The starting design, a 63-residue minibinder, had no reliably predicted place on its target, an enoyl-CoA hydratase/isomerase family protein from Pseudonocardiaceae.

Target: MLDLEERDGVAVIHLHGRGHNRLDTQLLWRLAAAMEFVGPSRPVVLTGHRATFAIGAEVAPPGAGDLLAAQDTALRAVSGHPAPVIAAVNGDAIDTGFALAAAADFRLMERGLIGTVFSPRGAAPLSAAARELVHSAFVRCGVPTPSGALAFTAAEVESAGFVERPRRVAHLLDEAVRHARGIVRIPQQA

Starting binder: MRRLRRARLETELRLRRDGGRWRRFRFRVEVEAPEDASSVDISSELHKLKVKAFKDLRRIFLR

A model of the two together, with the target as the first chain:
């Protein structure tokens, strides 16, 4: 499920996926549609639910192709959004969730792990767009060729400059909304 | 002769503005496609219809 609210001209998208906020095929199609609903001029804040920003989903019927198509569509909608996109990373951002956080223009990370993992139960596959975003994120984190699965704490990726931390932990969403509004104002100072 | 099948999707969107009441909107979209159409192609067509329905809702909701 996906909830959308407007706060002070900013569209806040809440991801409420199954299984601790897995980015399954249906949630990804809903996200892609929500980005179109928001429209090209509105800044966006993406955030997760409870202790998870977003994590990868296992392949389910009808198959991997459907999941990969949904990933490409949703991730390209986020990365190509003409107005600012802020990821309010409330918790774990793993695999497709790492790609989603990387697709935003700015990341404000409260807690959790961000990166890739491999699961013996069938790791979540990554589409072409997701792999490109993950690779670019690893480059920005100073690890352009990880030798395997690699996840970071918020402190580690802050040190790399990939995310910033909220000044007050309980105010992640409010700060993300303020950043989204401020980014719209920053070009006027040039 | 190609046979057609119907593929449908029910979806929903929950919206609110500036701390107001959550409103739920439910959508049913349907396409006819050849029986041999891939599930990816069908999902893509259903997505296009979903986007159109959301844009129509945006005009109504944001008035």
């Amino acid at each position: 499920m996906l909830d959308l609210e407007e706060r002070d001209g900013v569209a806040v998208i809440h991801l409420h996926g199954r299984g601790h906020n897995r980015l399954d095929t249906q949630l990804l199609w809903r996200l892609a549609a929500a980005m179109e609903f928001v429209g090209p001029s509105r800044p966006v804040v993406l955030t997760g639910h409870r202790a998870t920003f977003a994590i990868g989903a296992e392949v389910a019927p009808p198959g991997a192709g459907d999941l990969l198509a949904a990933q490409d569509t949703a991730l390209r909608a986020v990365s190509g959004h003409p107005a600012p996109v802020i990821a309010a990373v409330n918790g774990d951002a793993i695999d497709t969730g790492f790609a989603l956080a990387a697709a935003a223009d700015f990341r404000l990370m409260e807690r959790g792990l961000i990166g890739t993992v491999f699961s013996p139960r069938g790791a979540a596959p990554l589409s072409a767009a997701a792999r490109e975003l993950v690779h670019s994120a690893f480059v920005r984190c100073g690890v352009p060729t990880p030798s395997g699965a690699l996840a970071f704490t918020a402190a580690e990726v802050e040190s790399a400059g990939f995310v910033e931390r909220p000044r007050r932990v309980a105010h992640l969403l409010d700060e993300a909304v303020r950043h989204a509004r401020g980014i719209v104002r920053i070009p006027q100072q040039a | 002769m190609r046979r057609l099948r119907r593929a449908r999707l029910e979806t929903e969107l929950r919206l609110r503005r500036d701390g107001g009441r959550w409103r739920r909107f439910r959508f049913r979209v349907e396409v006819e496609a050849p029986e041999d159409a891939s599930s990816v192609d069908i999902s893509s067509e259903l997505h296009k219809l979903k986007v159109k329905a959301f844009k129509d809702l945006r005009r109504i909701f944001l008035r």

All structures and binding outcomes here were computed, and none was measured. Each variant was made from the best design so far, the incumbent, and compared with it.

The first variant, E10T/R58L, removed a charge from the binder's first strand and another from its helix. Neither old residue had contacts that could be assigned. Predicted affinity fell, and the starting design was kept. The variant also lacked a dependable pose, so no structural reason could be given.

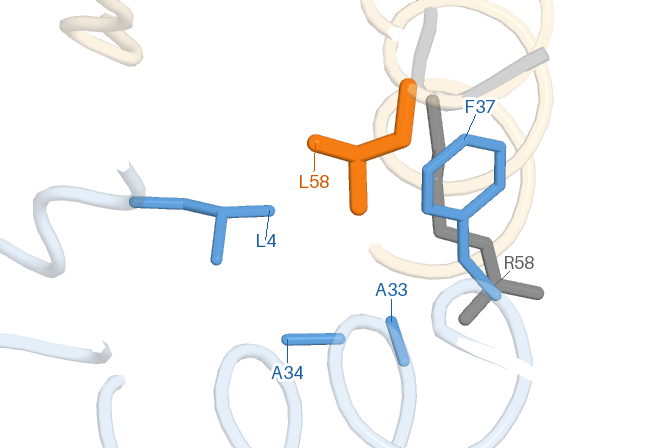
R58L with the old binder laid onto the new pose, showing the old side chain in gray, the new in orange, and target L4, A33, A34 and F37 in blue. Each close-up shows one of several predicted models, with close polar atoms joined by dashes; the discussion ignores those that don't recur across predictions.

V29L/K50R made conservative changes in the second strand and the helix, again at positions with no known partners. The predicted gain was large, and the variant became the incumbent. In the pose that emerged, binder R50 hydrogen-bonded to target Q26 and lay against target W29 and A33, while binder L29 made no lasting contact. Arginine's flat guanidinium group may suit a site offering both an aromatic ring and an amide, although the leucine could have helped through the fold.

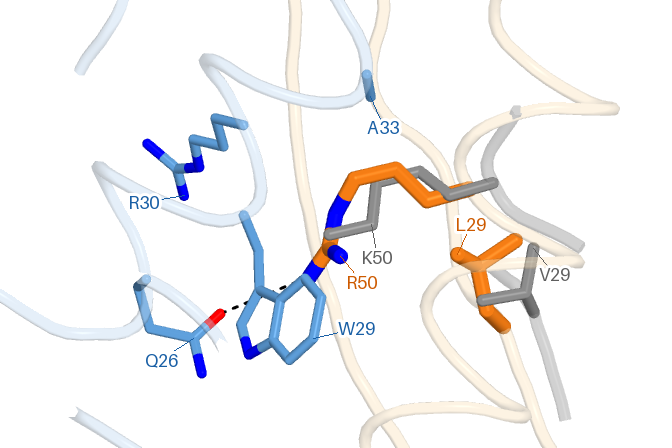
K50R and V29L, with target Q26, W29, R30 and A33.

In S44F/L62E, the serine had no regular partner, and the leucine had rested on target F37. Predicted affinity rose, and both changes were carried forward. Binder F44 packed against target W29 and A69, binder E62 formed a salt bridge with target R42, and binder R50 now lay against target R30 despite their like charges. Either the added hydrophobic cover or the new charge pair could have been responsible.

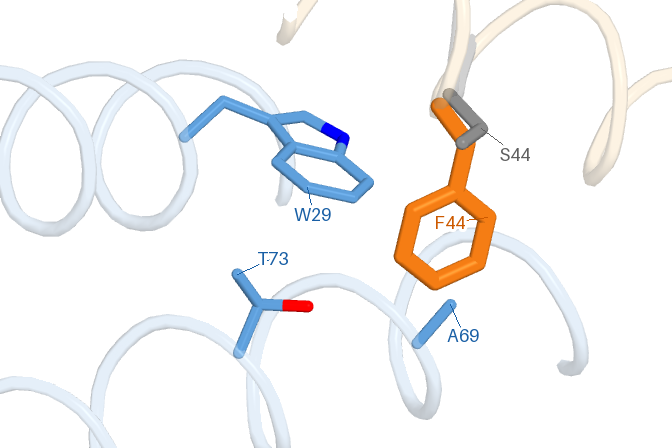
S44F, with target W29, A69 and T73.

L9E/R58K replaced a strand leucine that grazed target Q26 and a helix arginine that lay on target F37 and hydrogen-bonded to its backbone. The variant was inferior by the score and was dropped. Binder K58 kept those contacts and added a bond to the backbone of target V38, and binder H47 reached target T73. However, binder E9 found no partner, and binder R50 lost its bond to target Q26, which may have outweighed the additions.

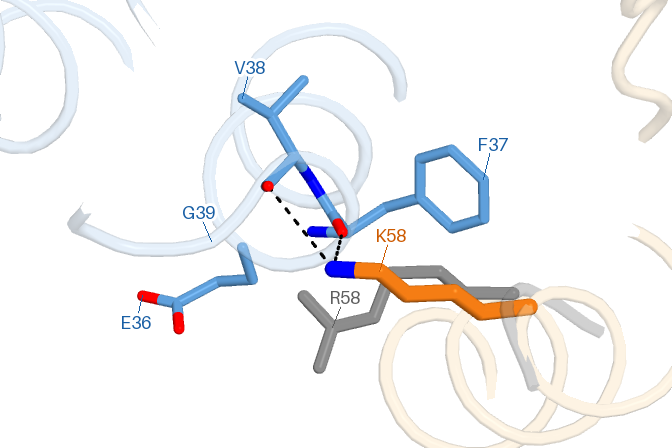
R58K, with target E36, F37, V38 and G39.

K55L/R58K combined the same change beside target F37 with removal of a lysine that was salt-bridged to target E36. Predicted affinity decreased sharply, leaving the incumbent in place. The binder could no longer be positioned with confidence, so the contacts could not show which change mattered.

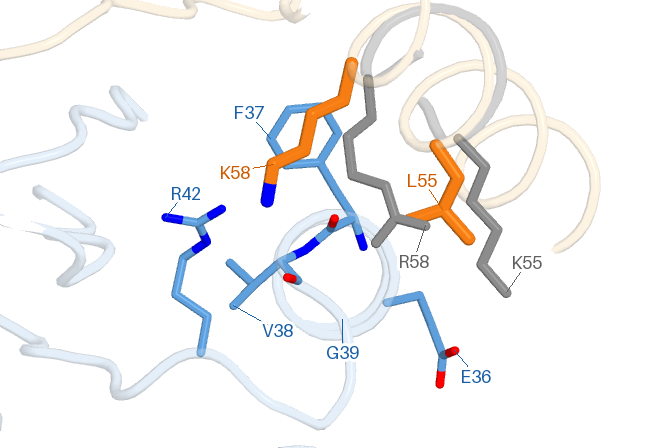
R58K and K55L laid onto the earlier design's pose, with target E36, F37, V38 and R42.

A7V/R58K again exchanged the arginine on target F37, and enlarged a strand alanine that had no stable target contact. The pair was predicted to be strongly deleterious and was discarded. No trustworthy pose remained to explain why.

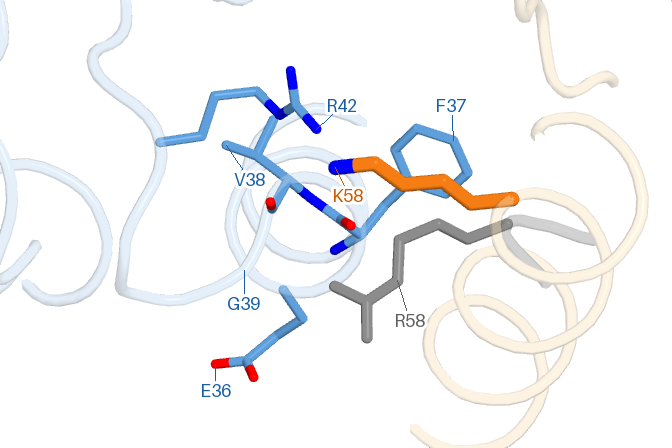
R58K superimposed on the earlier design's pose, near target E36, F37, V38 and R42.

In A33V/R58K, the change at target F37 was joined by one at binder A33, a second-strand residue with no regular partner. A large predicted loss followed, and the incumbent stood. Binder K58 bonded to the backbone of target F37 and V38, and the valine stayed out of the interface, leaving the loss unexplained.

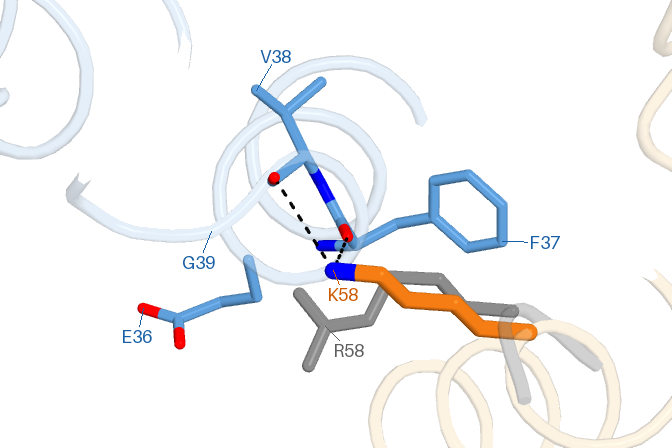
R58K beside target residues E36 to G39.

S43G/R58K paired the same arginine change with removal of a helix serine that touched target W29 and hydrogen-bonded to target D66. Predicted affinity fell steeply, and neither change was kept. Binder K58 bonded as before, but G43 only brushed target W29 and had no hydroxyl for target D66. Binder H47 traded target A33 for T73, and binder K55 stopped packing on target E36. The missing bond and glycine's tendency to loosen helices were plausible causes.

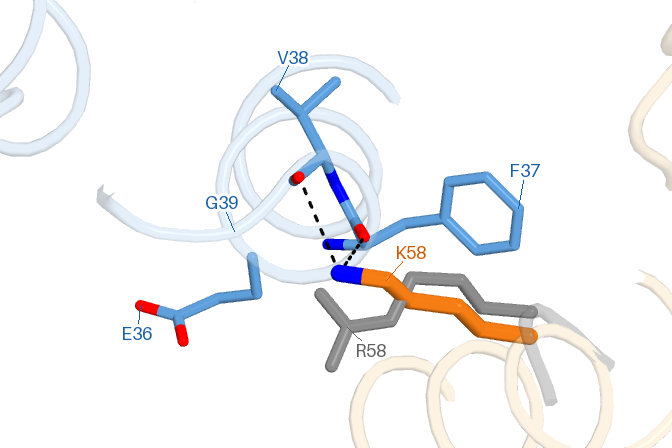
R58K, shown with target E36, F37, V38 and G39.

L9F/S43E altered the leucine that skimmed target Q26 and the serine bonded to target D66. This variant was far inferior by the score and was set aside. Binder F9 made no persistent contact, while E43 packed on and hydrogen-bonded to target W29 but brought a negative charge close to target D66. Repulsion probably contributed, and both replacements of binder S43 were consistent with a preference for a small, neutral hydrogen-bond donor.

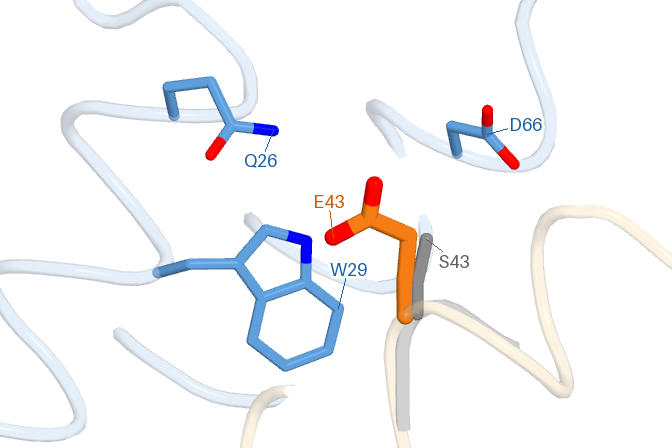
S43E, with target Q26, W29 and D66.

L49A/R58K trimmed a helix leucine without steady target contacts and once more replaced the arginine on target F37. Predicted affinity increased, making this the incumbent. Binder A49 stayed out of the interface, K58 bonded to the backbone of target F37 and V38, and binder K55 lost its packing and salt bridge with target E36. Since R58K had made the same bonds in losing variants, the accompanying change probably decided the result, perhaps through alanine's effect on the helix.

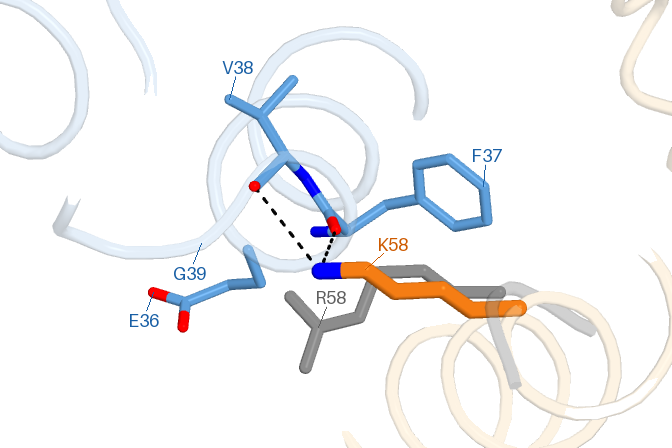
R58K next to target E36, F37, V38 and G39.

R17Y/R50K replaced two arginines, the first salt-bridged to target E6 and the second bonded to target Q26 and lying on target W29 and A33. The predicted loss was large, and both arginines stayed. The pose became uncertain, as it had been whenever binder position 50 held lysine. That suggested a need for arginine there, although the strand's salt bridge had been removed at the same time.

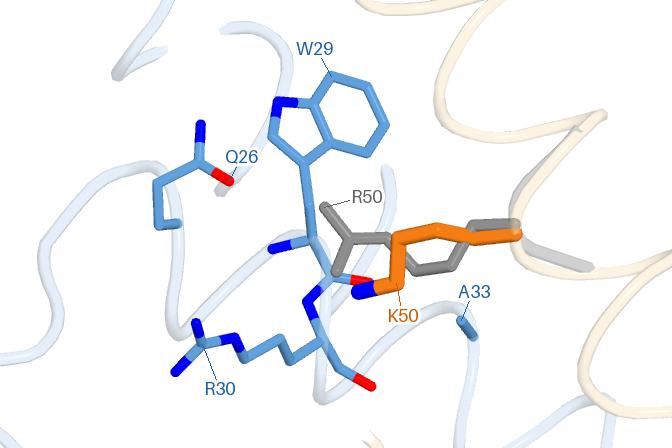
R50K laid onto the earlier design's pose, with target Q26, W29, R30 and A33.

R17K/S39F changed the arginine paired with target E6 and a serine that touched target P62 and hydrogen-bonded to target D66. Predicted affinity decreased, so the incumbent remained. Binder K17 hardly reached target E6, which now lay close to the like-charged binder D18. Binder F39 still met target P62, but both it and binder V40 lost hold of target D66. Weaker polar contacts at either site could have accounted for the result.

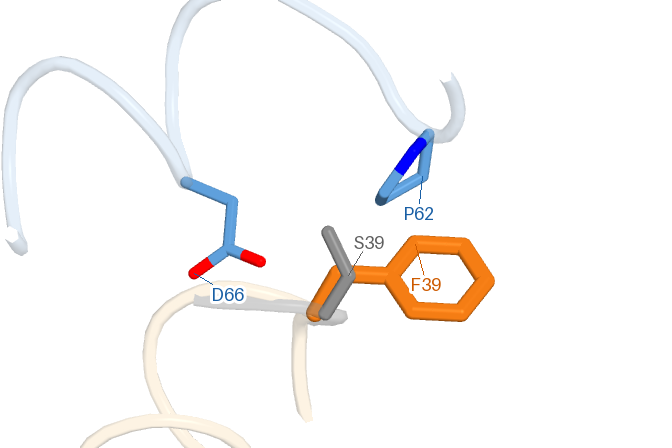
S39F, with target P62 and D66.

K52A/K55L/L57A changed three helix residues, none of which consistently touched the target in the incumbent. The set was predicted to be beneficial and was adopted. Binder L55 lightly touched target E36 and F37, binder F54 gained packing on target A34, and binder K58 gave up its bond to target V38. The helix may have seated better on this hydrophobic patch, but no single change could be credited.

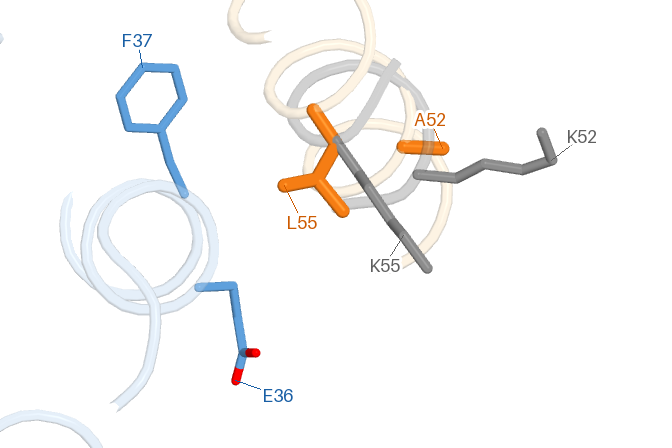
K55L and K52A, with target E36 and F37.

S39D/L55I replaced the serine at target P62 and D66, along with the leucine that skimmed target E36 and F37. Predicted affinity fell a long way, and the variant was rejected. Binder D39 had no stable contact, and I55 only grazed target F37. Binder V40 left target G65 and its bond to D66, and binder L13 left target F37. New contacts, including a bond from binder H47 to target E36, did not compensate. Repulsion between the new aspartate and target D66 was the likeliest cause.

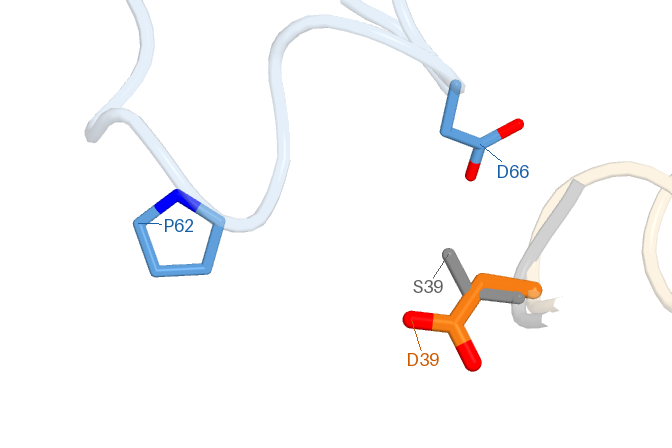
S39D, with target P62 and D66.

In R14H/K58W, the arginine had formed a salt bridge with target D3 and a backbone bond with target L4, and the lysine had packed on target F37 and bonded to its backbone. By the score the variant was far inferior, and it was not retained. No reliable pose was found. Histidine, shorter and mostly neutral, would likely lose the salt bridge, and tryptophan may have been too bulky to replace lysine.

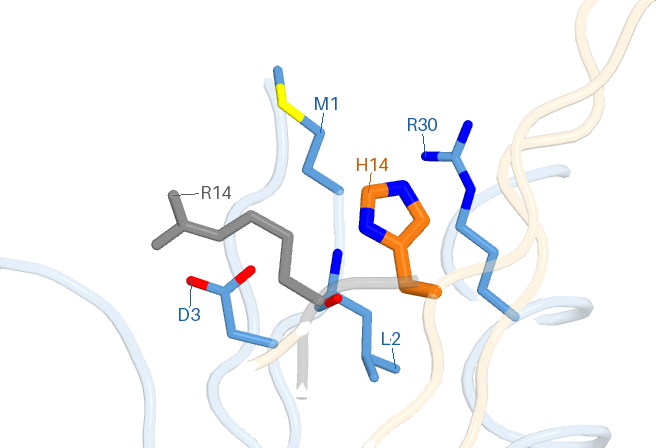
R14H laid onto the earlier design's pose, with target M1, L2, D3 and R30.

V40Y/F54W enlarged two helix residues. The valine had lain against target G65 and D66, bonding to the latter through its backbone, and the phenylalanine had covered target A33, A34 and F37. The result was a large predicted loss, and the incumbent was kept. With the binder's placement uncertain, crowding at one or both sites was only an inference.

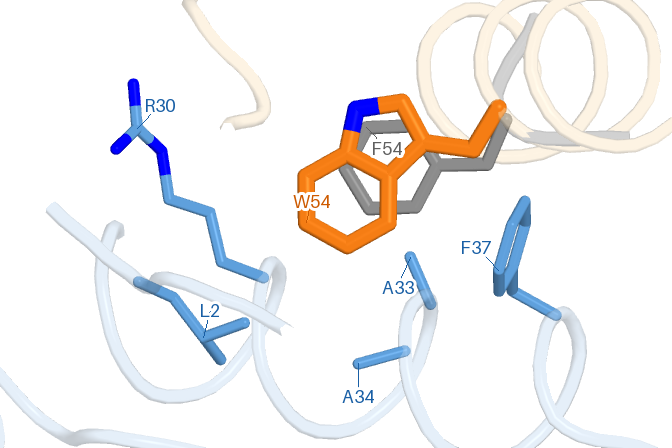
F54W, with target L2, R30, A33, A34 and F37.

R16E/D18P changed the first strand and the loop after it. Binder R16 had paired backbones with target L4 and E6 and formed a salt bridge with target E5, close to target R7. Binder D18 had bonded to the backbone of target E6 and D8. The changes were predicted to be severely deleterious and were dropped. No convincing pose survived, possibly because glutamate would repel target E5 and proline, lacking a backbone NH, could disrupt the strand pairing.

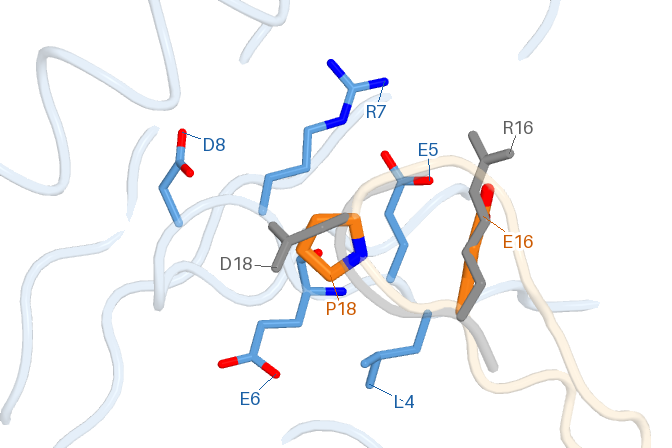
R16E and D18P laid onto the earlier design's pose, with target L4, E5, E6, R7 and D8.

The best design overall was the incumbent established by K52A/K55L/L57A. It carried V29L/S44F/L49A/K50R/K52A/K55L/L57A/R58K/L62E, had a confidently predicted interface, and was far superior to the start by the score.

Final binder: MRRLRRARLETELRLRRDGGRWRRFRFRLEVEAPEDASSVDISFELHKARVAAFLDAKRIFER

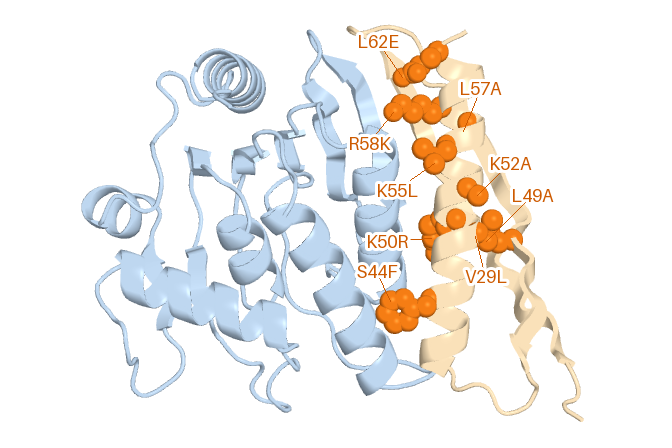
The final complex, with the target in pale blue, the binder in pale orange and the side chains that differ from the start as orange spheres.

The predictions favored a binder that gripped this target with both a strand and a helix. Binder R14, R16 and D18 paired backbones with target L4 and E6, while binder R14, R16 and R17 supplied long, positive side chains for target D3, E5 and E6. Hydrophobic binder L13 and L15 covered target F37, and binder W22 lay across the target's strand.

On the helix, the predictions favored small hydroxyl side chains at binder 39 and 43 for target D66, with a compact valine at 40. Binder F44, H47, V51 and F54 provided rings and nonpolar surface for the patch around target W29, A33 and F37. Arginine at binder 50 reached target Q26, and either lysine or arginine at binder 58 could bond to the backbone of target F37. The salt bridge from binder E62 was not among the final contacts.

Because changes always came in groups, the cautions were inferences too. The predictions argued against acids facing target D66 or E5, loss of the two serines, replacement of the interface arginines at binder 14, 16, 17 and 50, larger aromatics at 40, 54 or 58, and proline at the end of the pairing strand.